# Fitting a minibinder to a charged helical surface

The helices of this DUF1492 domain-containing protein, from a Clostridiales bacterium, set oily side chains among many charged ones. A binder must cover the former without stranding the latter away from water or a partner.

Target sequence: MSRISEKKPTYNIKNELSQYRHIKYELQLLRSELRELETLREAAAALKGKEHPESDTADFDSRISKLEDSIKTRMDELISKYERIERYIESIDIPFIRSAMKHRFLYGKTWQQTAFALGEYDEQYARKRCERYMKLNGQL

Starting 66-residue minibinder: MSKLEKLFKLASQREKNKKKAIEQIKKDAENDEDSAEEAKEAIASITKRLKALSSLRSSVQKRLSQ

Structure prediction before any mutation:
């Protein structure tokens, strides 16, 4: 399938790969939210032995379960995208480009740092080769 | 109760950390028009969960202090 020379304004493979670091950070937030909900469930359980309406306890359980479901759904979405980004880069056949893409997008280095890690090529060489590759292979 | 006391004492810092994350995603999206829609969806999702979690925490904390 040929690539359309006129691309839609919202898609750019480079920008999708650049989200890798944000995905990792949001997953850490989601794990922290699950831990907080576990503690809130324990706190809500402590209310059962006190003078509180049963509807309060059921309401807390319902609200906790709803949030847990939302968090798990979001985690599944982010994990899937995270793995697709890793597979895209790991499947690159050209060793120089694969290494450059790993340094730039998985390890979070600048193009200058990436070029340096690859043995002193200037940043333009590594960047241009990776951009050309992404232009020709622009789908996750 | 030590677990619960720790949770409530750290609530302010956790809220700050989550708000910082939202601001970072927003800043990155402002510099990248091509991913702006996905960033909006992520921010909306995080914001909705943050509000729900904060409201739930406050409700439980209030009832425990009564």
């Amino acid at each position: 399938m040929s690539r359309i020379s006129e691309k839609k304004p919202t898609y750019n493979i480079k920008n999708e790969l650049s989200q890798y670091r944000h995905i990792k950070y949001e997953l850490q937030l989601l794990r922290s939210e699950l831990r907080e909900l576990e503690t809130l469930r324990e706190a809500a359980a402590a209310l059962k032995g006190k003078e509180h309406p049963e509807s309060d306890t059921a309401d807390f359980d319902s609200r906790i379960s709803k949030l847990e479901d939302s968090i798990k759904t979001r985690m599944d979405e982010l994990i899937s995208k995270y793995e697709r980004i890793e597979r895209y880069i790991e499947s690159i056949d050209i060793p120089f480009i694969r290494s450059a893409m790993k340094h730039r997008f998985l390890y979070g280095k600048t193009w200058q740092q990436t070029a340096f890690a690859l043995g002193e090529y200037d940043e333009q060489y590594a960047r241009k080769r990776c951009e050309r590759y992404m232009k020709l292979n622009g789908q996750l | 109760m030590s677990k619960l006391e720790k949770l409530f004492k750290l609530a302010s810092q956790r809220e700050k950390n989550k708000k910082k994350a939202i601001e970072q995603i927003k800043k990155d999206a402002e510099n990248d028009e091509d991913s702006a829609e996905e960033a909006k969806e992520a921010i909306a999702s995080i914001t909705k969960r943050l509000k729900a979690l904060s409201s739930l925490r406050s409700s439980v904390q209030k009832r425990l202090s009564q």

All structures and binding effects here, however plausible, were computed rather than measured. Each variant carried mutations in the binder and was compared with the template, the best design up to that point.

## 1. Binder positions 49 and 53

The predicted effect of arginine 49 to serine and leucine 53 to histidine on binding was strongly unfavorable. In the binder's second helix, Arg49 had formed salt bridges with target Glu26 and Glu33, while Leu53 lay against target Glu33, Glu36, Leu37 and Leu67. The variant had no reliable docking position, perhaps because it gave up both a charge and a nonpolar anchor. The starting design remained the template.

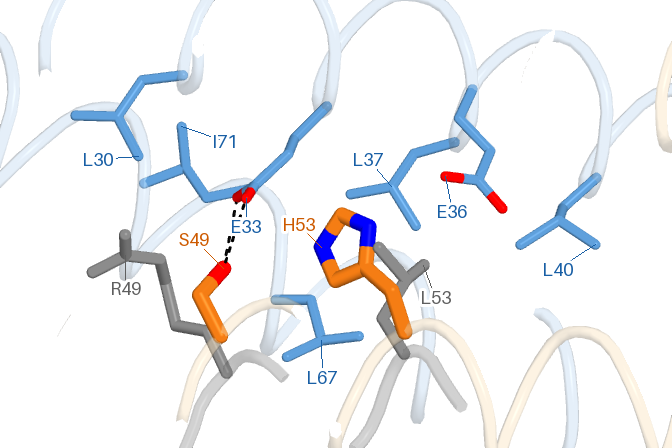
Arginine 49 to serine and leucine 53 to histidine near target Glu33, Leu37 and Leu67, with old side chains gray, new ones orange and target residues blue. Each close-up shows one of several predicted models, with close polar atoms joined by dashes; some don't hold up in repeat predictions, and the text doesn't count them.

## 2. Binder positions 25 and 60

Binding after isoleucine 25 to leucine and valine 60 to alanine was predicted to be better than the template's. Leu25, in the first helix, reached target His22, where isoleucine had made no lasting contact. Ala60 kept target Phe60 but released Leu40 and Ala43. Both new residues favor helices more than their beta-branched predecessors, which may have helped. This became the template.

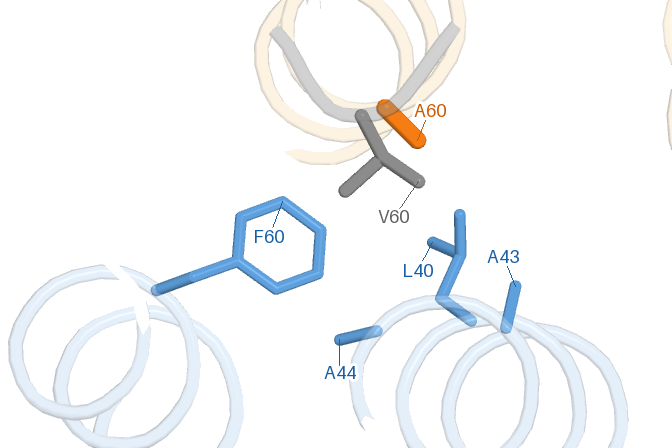
Valine 60 to alanine beside target Leu40, Ala43 and Phe60.

## 3. Binder positions 17, 52 and 63

Against asparagine 17 to leucine, alanine 52 to phenylalanine and arginine 63 to tyrosine, the template was predicted to remain the better binder. Leu17 only grazed the target, while Phe52 added target Lys66 and Tyr63 added target Leu47. Contacts with target Gln19 and His22 disappeared elsewhere, so the aromatic rings may have unsettled the wider fit.

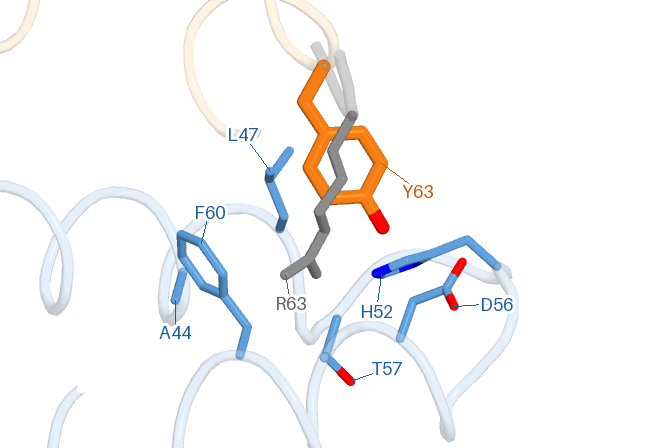
Arginine 63 to tyrosine near target Leu47 and His52.

## 4. Binder positions 34 and 39

Aspartate 34 to tryptophan and alanine 39 to glycine brought a predicted loss in complex formation. Asp34, in the binder's loop, had made a salt bridge with target Lys14 and a backbone hydrogen bond to Asn15; tryptophan kept neither. Gly39 lost a faint contact with target Gln19 and may have loosened the second helix. The template stayed.

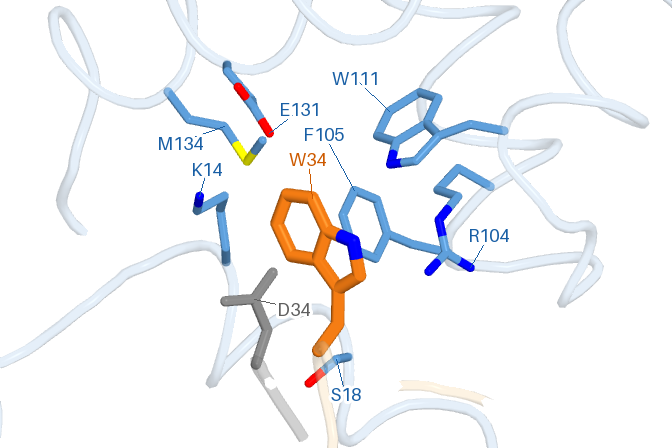
Aspartate 34 to tryptophan near target Lys14 and Ser18.

## 5. Binder positions 21 and 35

The variant with alanine 21 to phenylalanine and serine 35 to asparagine was predicted to bind tighter than the template. Ala21 had touched only target Tyr25, whereas the ring spread across His22, Tyr25, Glu26 and Leu29, plausibly covering open surface. In the loop, Asn35 rested against target Asn15 and hydrogen-bonded to Gln19. Either could have helped, and both were carried forward.

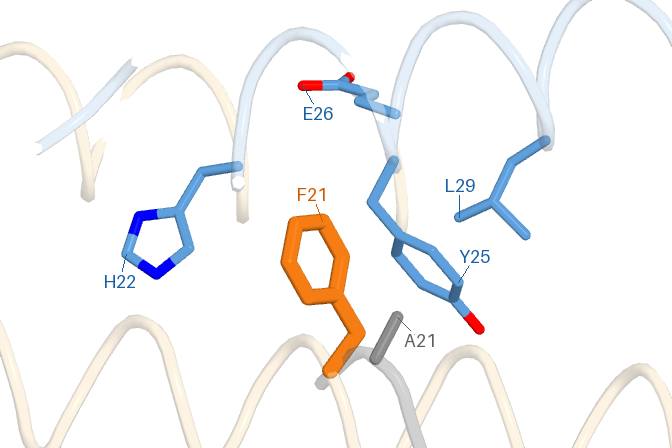
Alanine 21 to phenylalanine among target His22, Tyr25, Glu26 and Leu29.

## 6. Binder positions 38 and 49

The computed effect of glutamate 38 to lysine and arginine 49 to histidine on binding was unfavorable. Lys38 exchanged one like-charge neighbor, target Glu16, for target Arg74 and Lys81. His49 hydrogen-bonded to target Ser70 but lost the salt bridges to Glu26 and Glu33, and the binder shifted. A shorter, mostly neutral side chain probably suited that acidic patch poorly. Neither mutation was kept.

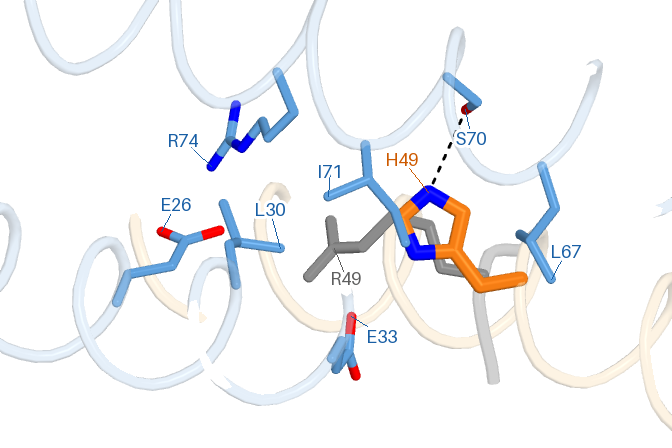
Arginine 49 to histidine near target Glu26, Glu33 and Ser70.

## 7. Binder positions 7, 14 and 50

After leucine 7 to lysine, arginine 14 to glutamine and leucine 50 to isoleucine, predicted binding surpassed the template's. Lys7 traded packing on target Glu36 and Leu40 for a salt bridge with Glu42. Gln14 surrendered a salt bridge with target Glu36, and position 50 stayed off the interface. Binder Phe8 and Ala11 gained contact with target Thr39 and Glu36, respectively, suggesting a better-seated first helix. This became the template.

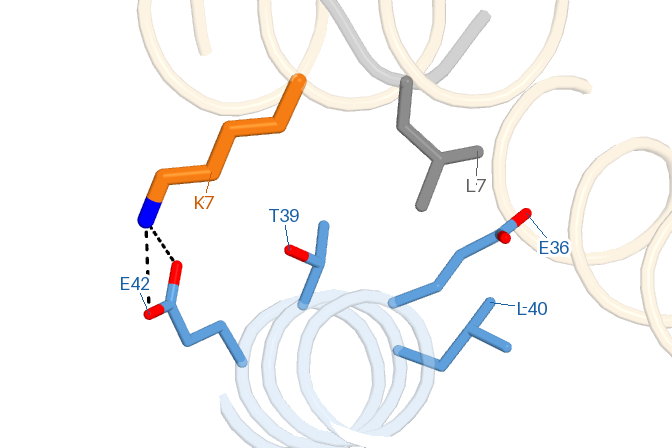
Leucine 7 to lysine near target Thr39 and Glu42.

## 8. Binder positions 4 and 21

With leucine 4 to lysine and phenylalanine 21 to tryptophan, the template was predicted to stay far ahead. Leu4 had leaned on target Glu42 and Ala43, but lysine merely brushed Ala46. Trp21 lost target Glu26 despite its larger ring. Lost nonpolar packing, excess bulk or both could have been responsible.

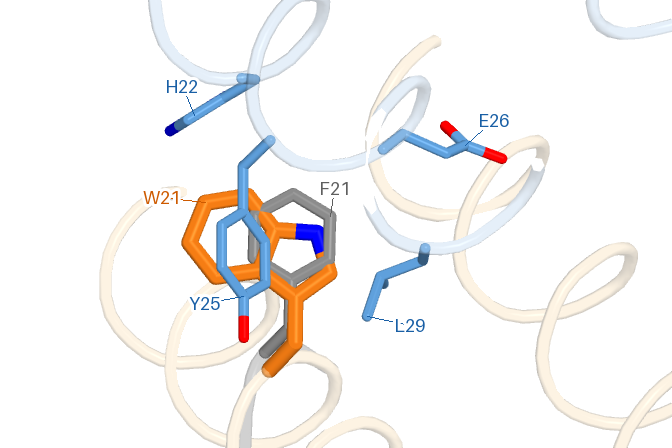
Phenylalanine 21 to tryptophan among target His22, Tyr25, Glu26 and Leu29.

## 9. Binder positions 14 and 33

Glutamine 14 to arginine and glutamate 33 to proline made essentially no difference to predicted complex formation. Arg14 only skimmed target Ser32 and Glu36, without recovering its salt bridge, and the binder's loop position 33 had no stable contact either way. The template stayed.

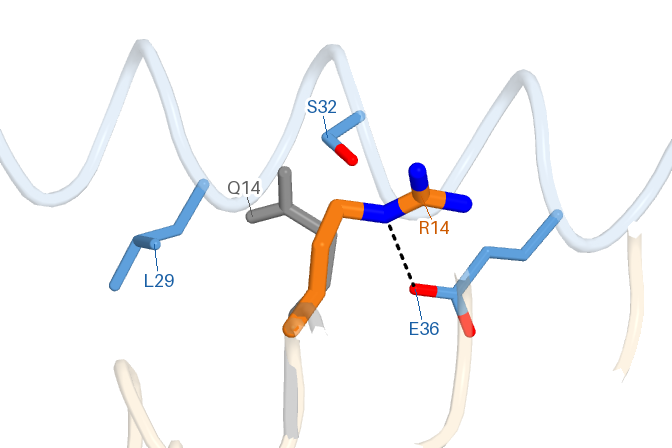
Glutamine 14 to arginine near target Ser32 and Glu36.

## 10. Binder positions 7, 49 and 53

The variant with lysine 7 to alanine, arginine 49 to lysine and leucine 53 to glutamate was predicted to bind far more weakly than the template. Ala7 lost the salt bridge to target Glu42. Lys49, though still positive, did not reproduce arginine's salt bridges. Glu53 left the target's leucines and sat near its Glu33 and Glu36, probably causing repulsion. All were discarded.

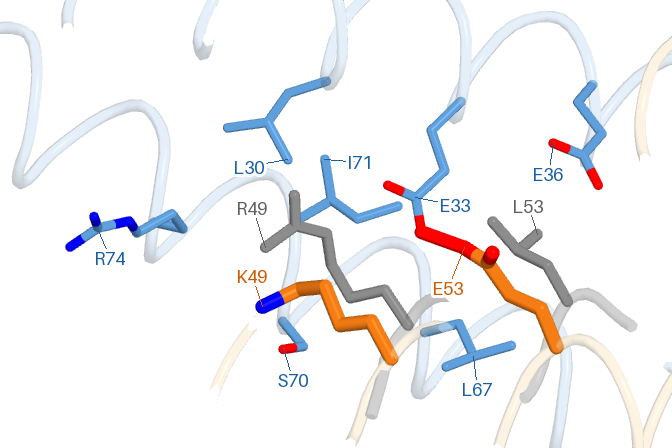
Arginine 49 to lysine and leucine 53 to glutamate near target Glu33, Glu36 and Leu67.

## 11. Binder positions 28, 42 and 60

Aspartate 28 to serine, alanine 42 to phenylalanine and alanine 60 to valine had an unfavorable predicted effect on binding. Ser28 lost the hydrogen bond to target His22, while Val60 regained target Leu40 and Ala43. Phe42 packed widely, including on target His22 and Glu26, but binder Phe21 lost target Glu26 and Leu29. The rings may have competed for space. The template stayed.

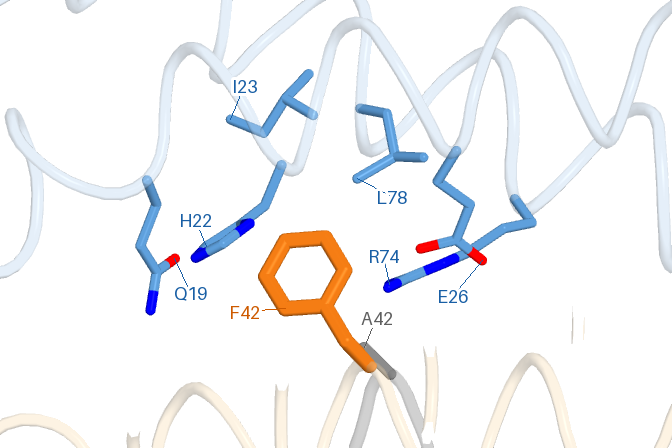
Alanine 42 to phenylalanine among target Gln19, His22, Ile23, Glu26 and Leu78.

## 12. Binder positions 38 and 65

Binding after glutamate 38 to arginine and serine 65 to asparagine was predicted to be on par with the template's. Arg38 formed a salt bridge with target Glu16 but also approached the positive Lys81, effects that may have canceled. Position 65 remained clear of the target. Neither mutation was kept.

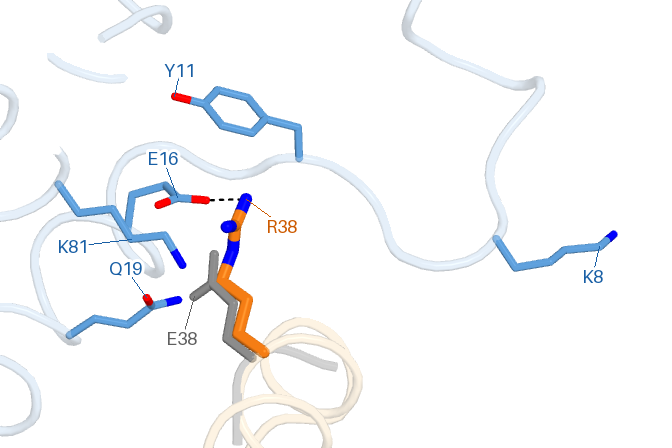
Glutamate 38 to arginine near target Glu16, Gln19 and Lys81.

## 13. Binder positions 25 and 64

Faced with leucine 25 to alanine and leucine 64 to isoleucine, the template was predicted to be much the better binder. Ala25 no longer reached target His22. Leu64 had nestled against target Ala43 and Leu47, with a backbone hydrogen bond to Lys50; isoleucine lost that bond and most of the packing. Side-chain reach and branching seemed to matter, though their effects were not separated.

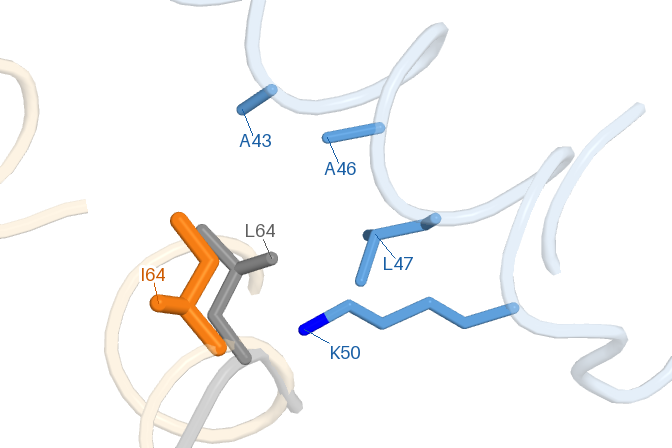
Leucine 64 to isoleucine near target Ala43, Leu47 and Lys50.

## 14. Binder positions 4, 34 and 63

Leucine 4 to phenylalanine, aspartate 34 to asparagine and arginine 63 to lysine left predicted complex formation about unchanged. Phe4 added target Thr39 and Ala46, and Lys63 gained a salt bridge with target Asp56 and a backbone hydrogen bond to His52. Asn34, however, lost hydrogen bonds to target Asn12 and Asn15, possibly offsetting those gains. The template stayed.

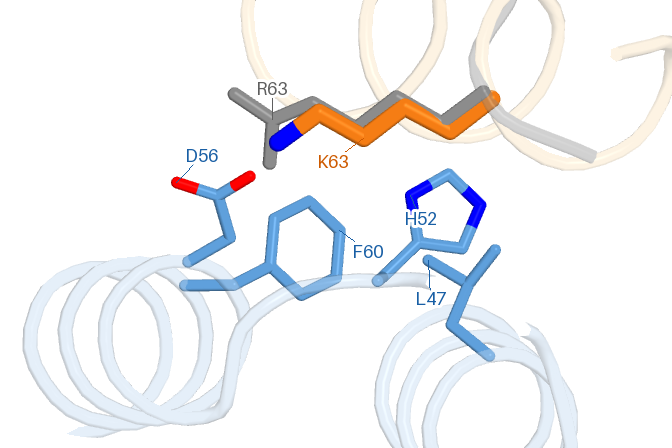
Arginine 63 to lysine near target Leu47, His52 and Asp56.

## 15. Binder positions 14, 32 and 63

The variant with glutamine 14 to arginine, aspartate 32 to asparagine and arginine 63 to lysine was predicted to bind about as well as the template, which was retained. Positions 14 and 32 stayed at the fringe of the interface. Lys63 simply kept arginine's contact with target Leu47, so its earlier salt bridge appeared undependable.

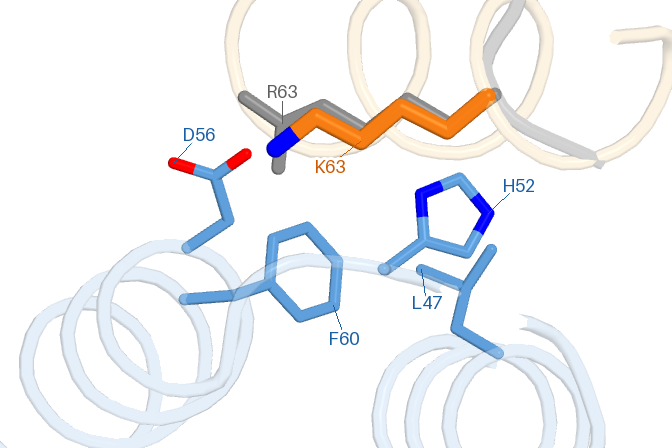
Arginine 63 to lysine beside target Leu47 and Asp56.

## 16. Binder positions 56 and 64

The predicted effect of leucine 56 to aspartate and leucine 64 to phenylalanine on binding was severely unfavorable, and no convincing complex emerged. Leu56 had sat among target Leu40, Phe60, Arg63 and Ile64, a largely oily setting where burying a carboxylate would be costly. Phe64 may also have fitted poorly beside target Leu47. The template stayed.

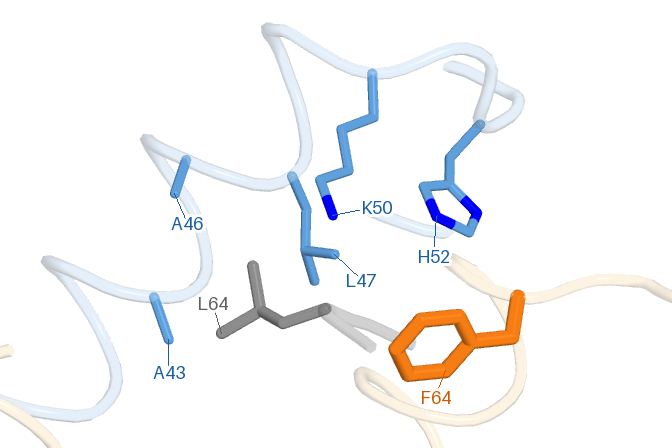
Leucine 64 to phenylalanine, overlaid on the template's pose, near target Ala43, Leu47 and Lys50.

## 17. Binder positions 37 and 53

Binding after glutamate 37 to methionine and leucine 53 to arginine was predicted to be worse than the template's. Position 37 had no lasting target contact. Arg53 formed salt bridges with target Glu33 and Glu36 but lost Leu37, and binder Lys18 lost its own bridge to target Glu33. The new charge apparently displaced a partner while sacrificing nonpolar packing. Neither mutation was kept.

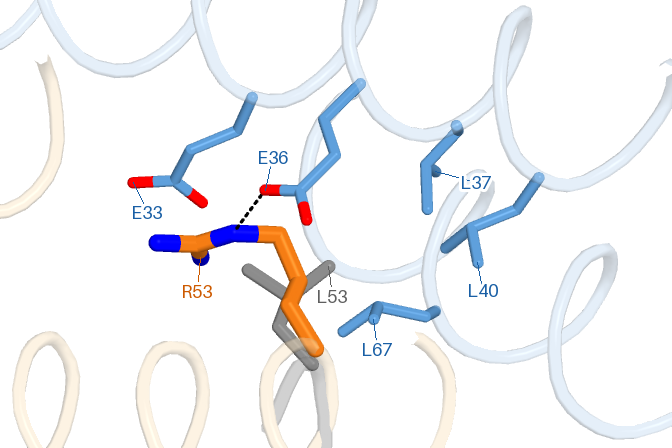
Leucine 53 to arginine among target Glu33, Glu36, Leu37 and Leu67.

## The final design

Variant 7 was the best overall, with a confidently modelled interface and far better predicted binding than the starting design. It combined Lys7, Gln14, Phe21, Leu25, Asn35, Ile50 and Ala60.

Final sequence: MSKLEKKFKLASQQEKNKKKFIEQLKKDAENDEDNAEEAKEAIASITKRIKALSSLRSSAQKRLSQ

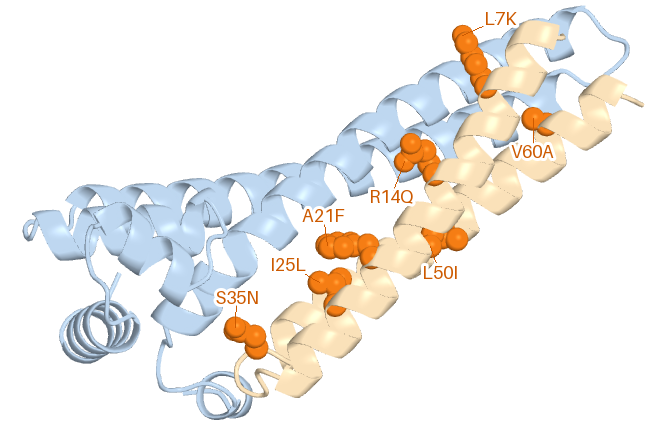
The final complex, with the target pale blue, the binder pale orange and side chains that differ from the start as orange spheres.

## What this target wants

Mutations always came in groups, so preferences at single positions remained inferences. On the binder's second helix, the predictions favored leucines at 53, 56 and 64, covering the target's nonpolar strip of Leu37, Leu40, Leu47, Phe60 and Leu67. They also favored arginine at 49, pairing with target Glu26 and Glu33, and a small alanine at 60.

On the first helix, they favored Phe21 and Leu25 around target His22, Asp28 hydrogen-bonding to it, a nonpolar residue at 4 and Lys7 facing target Glu42. In the loop, polar residues at 34 and 35 suited the region around target Asn15. Binder positions 14, 32, 33 and 65 seemed permissive, and 63 accepted arginine or lysine.

The predictions argued against polar or charged replacements at binder positions 53 and 56, substitutes for Arg49 or Leu64, and added bulk around Phe21. New contacts tended not to pay when established ones were lost in exchange.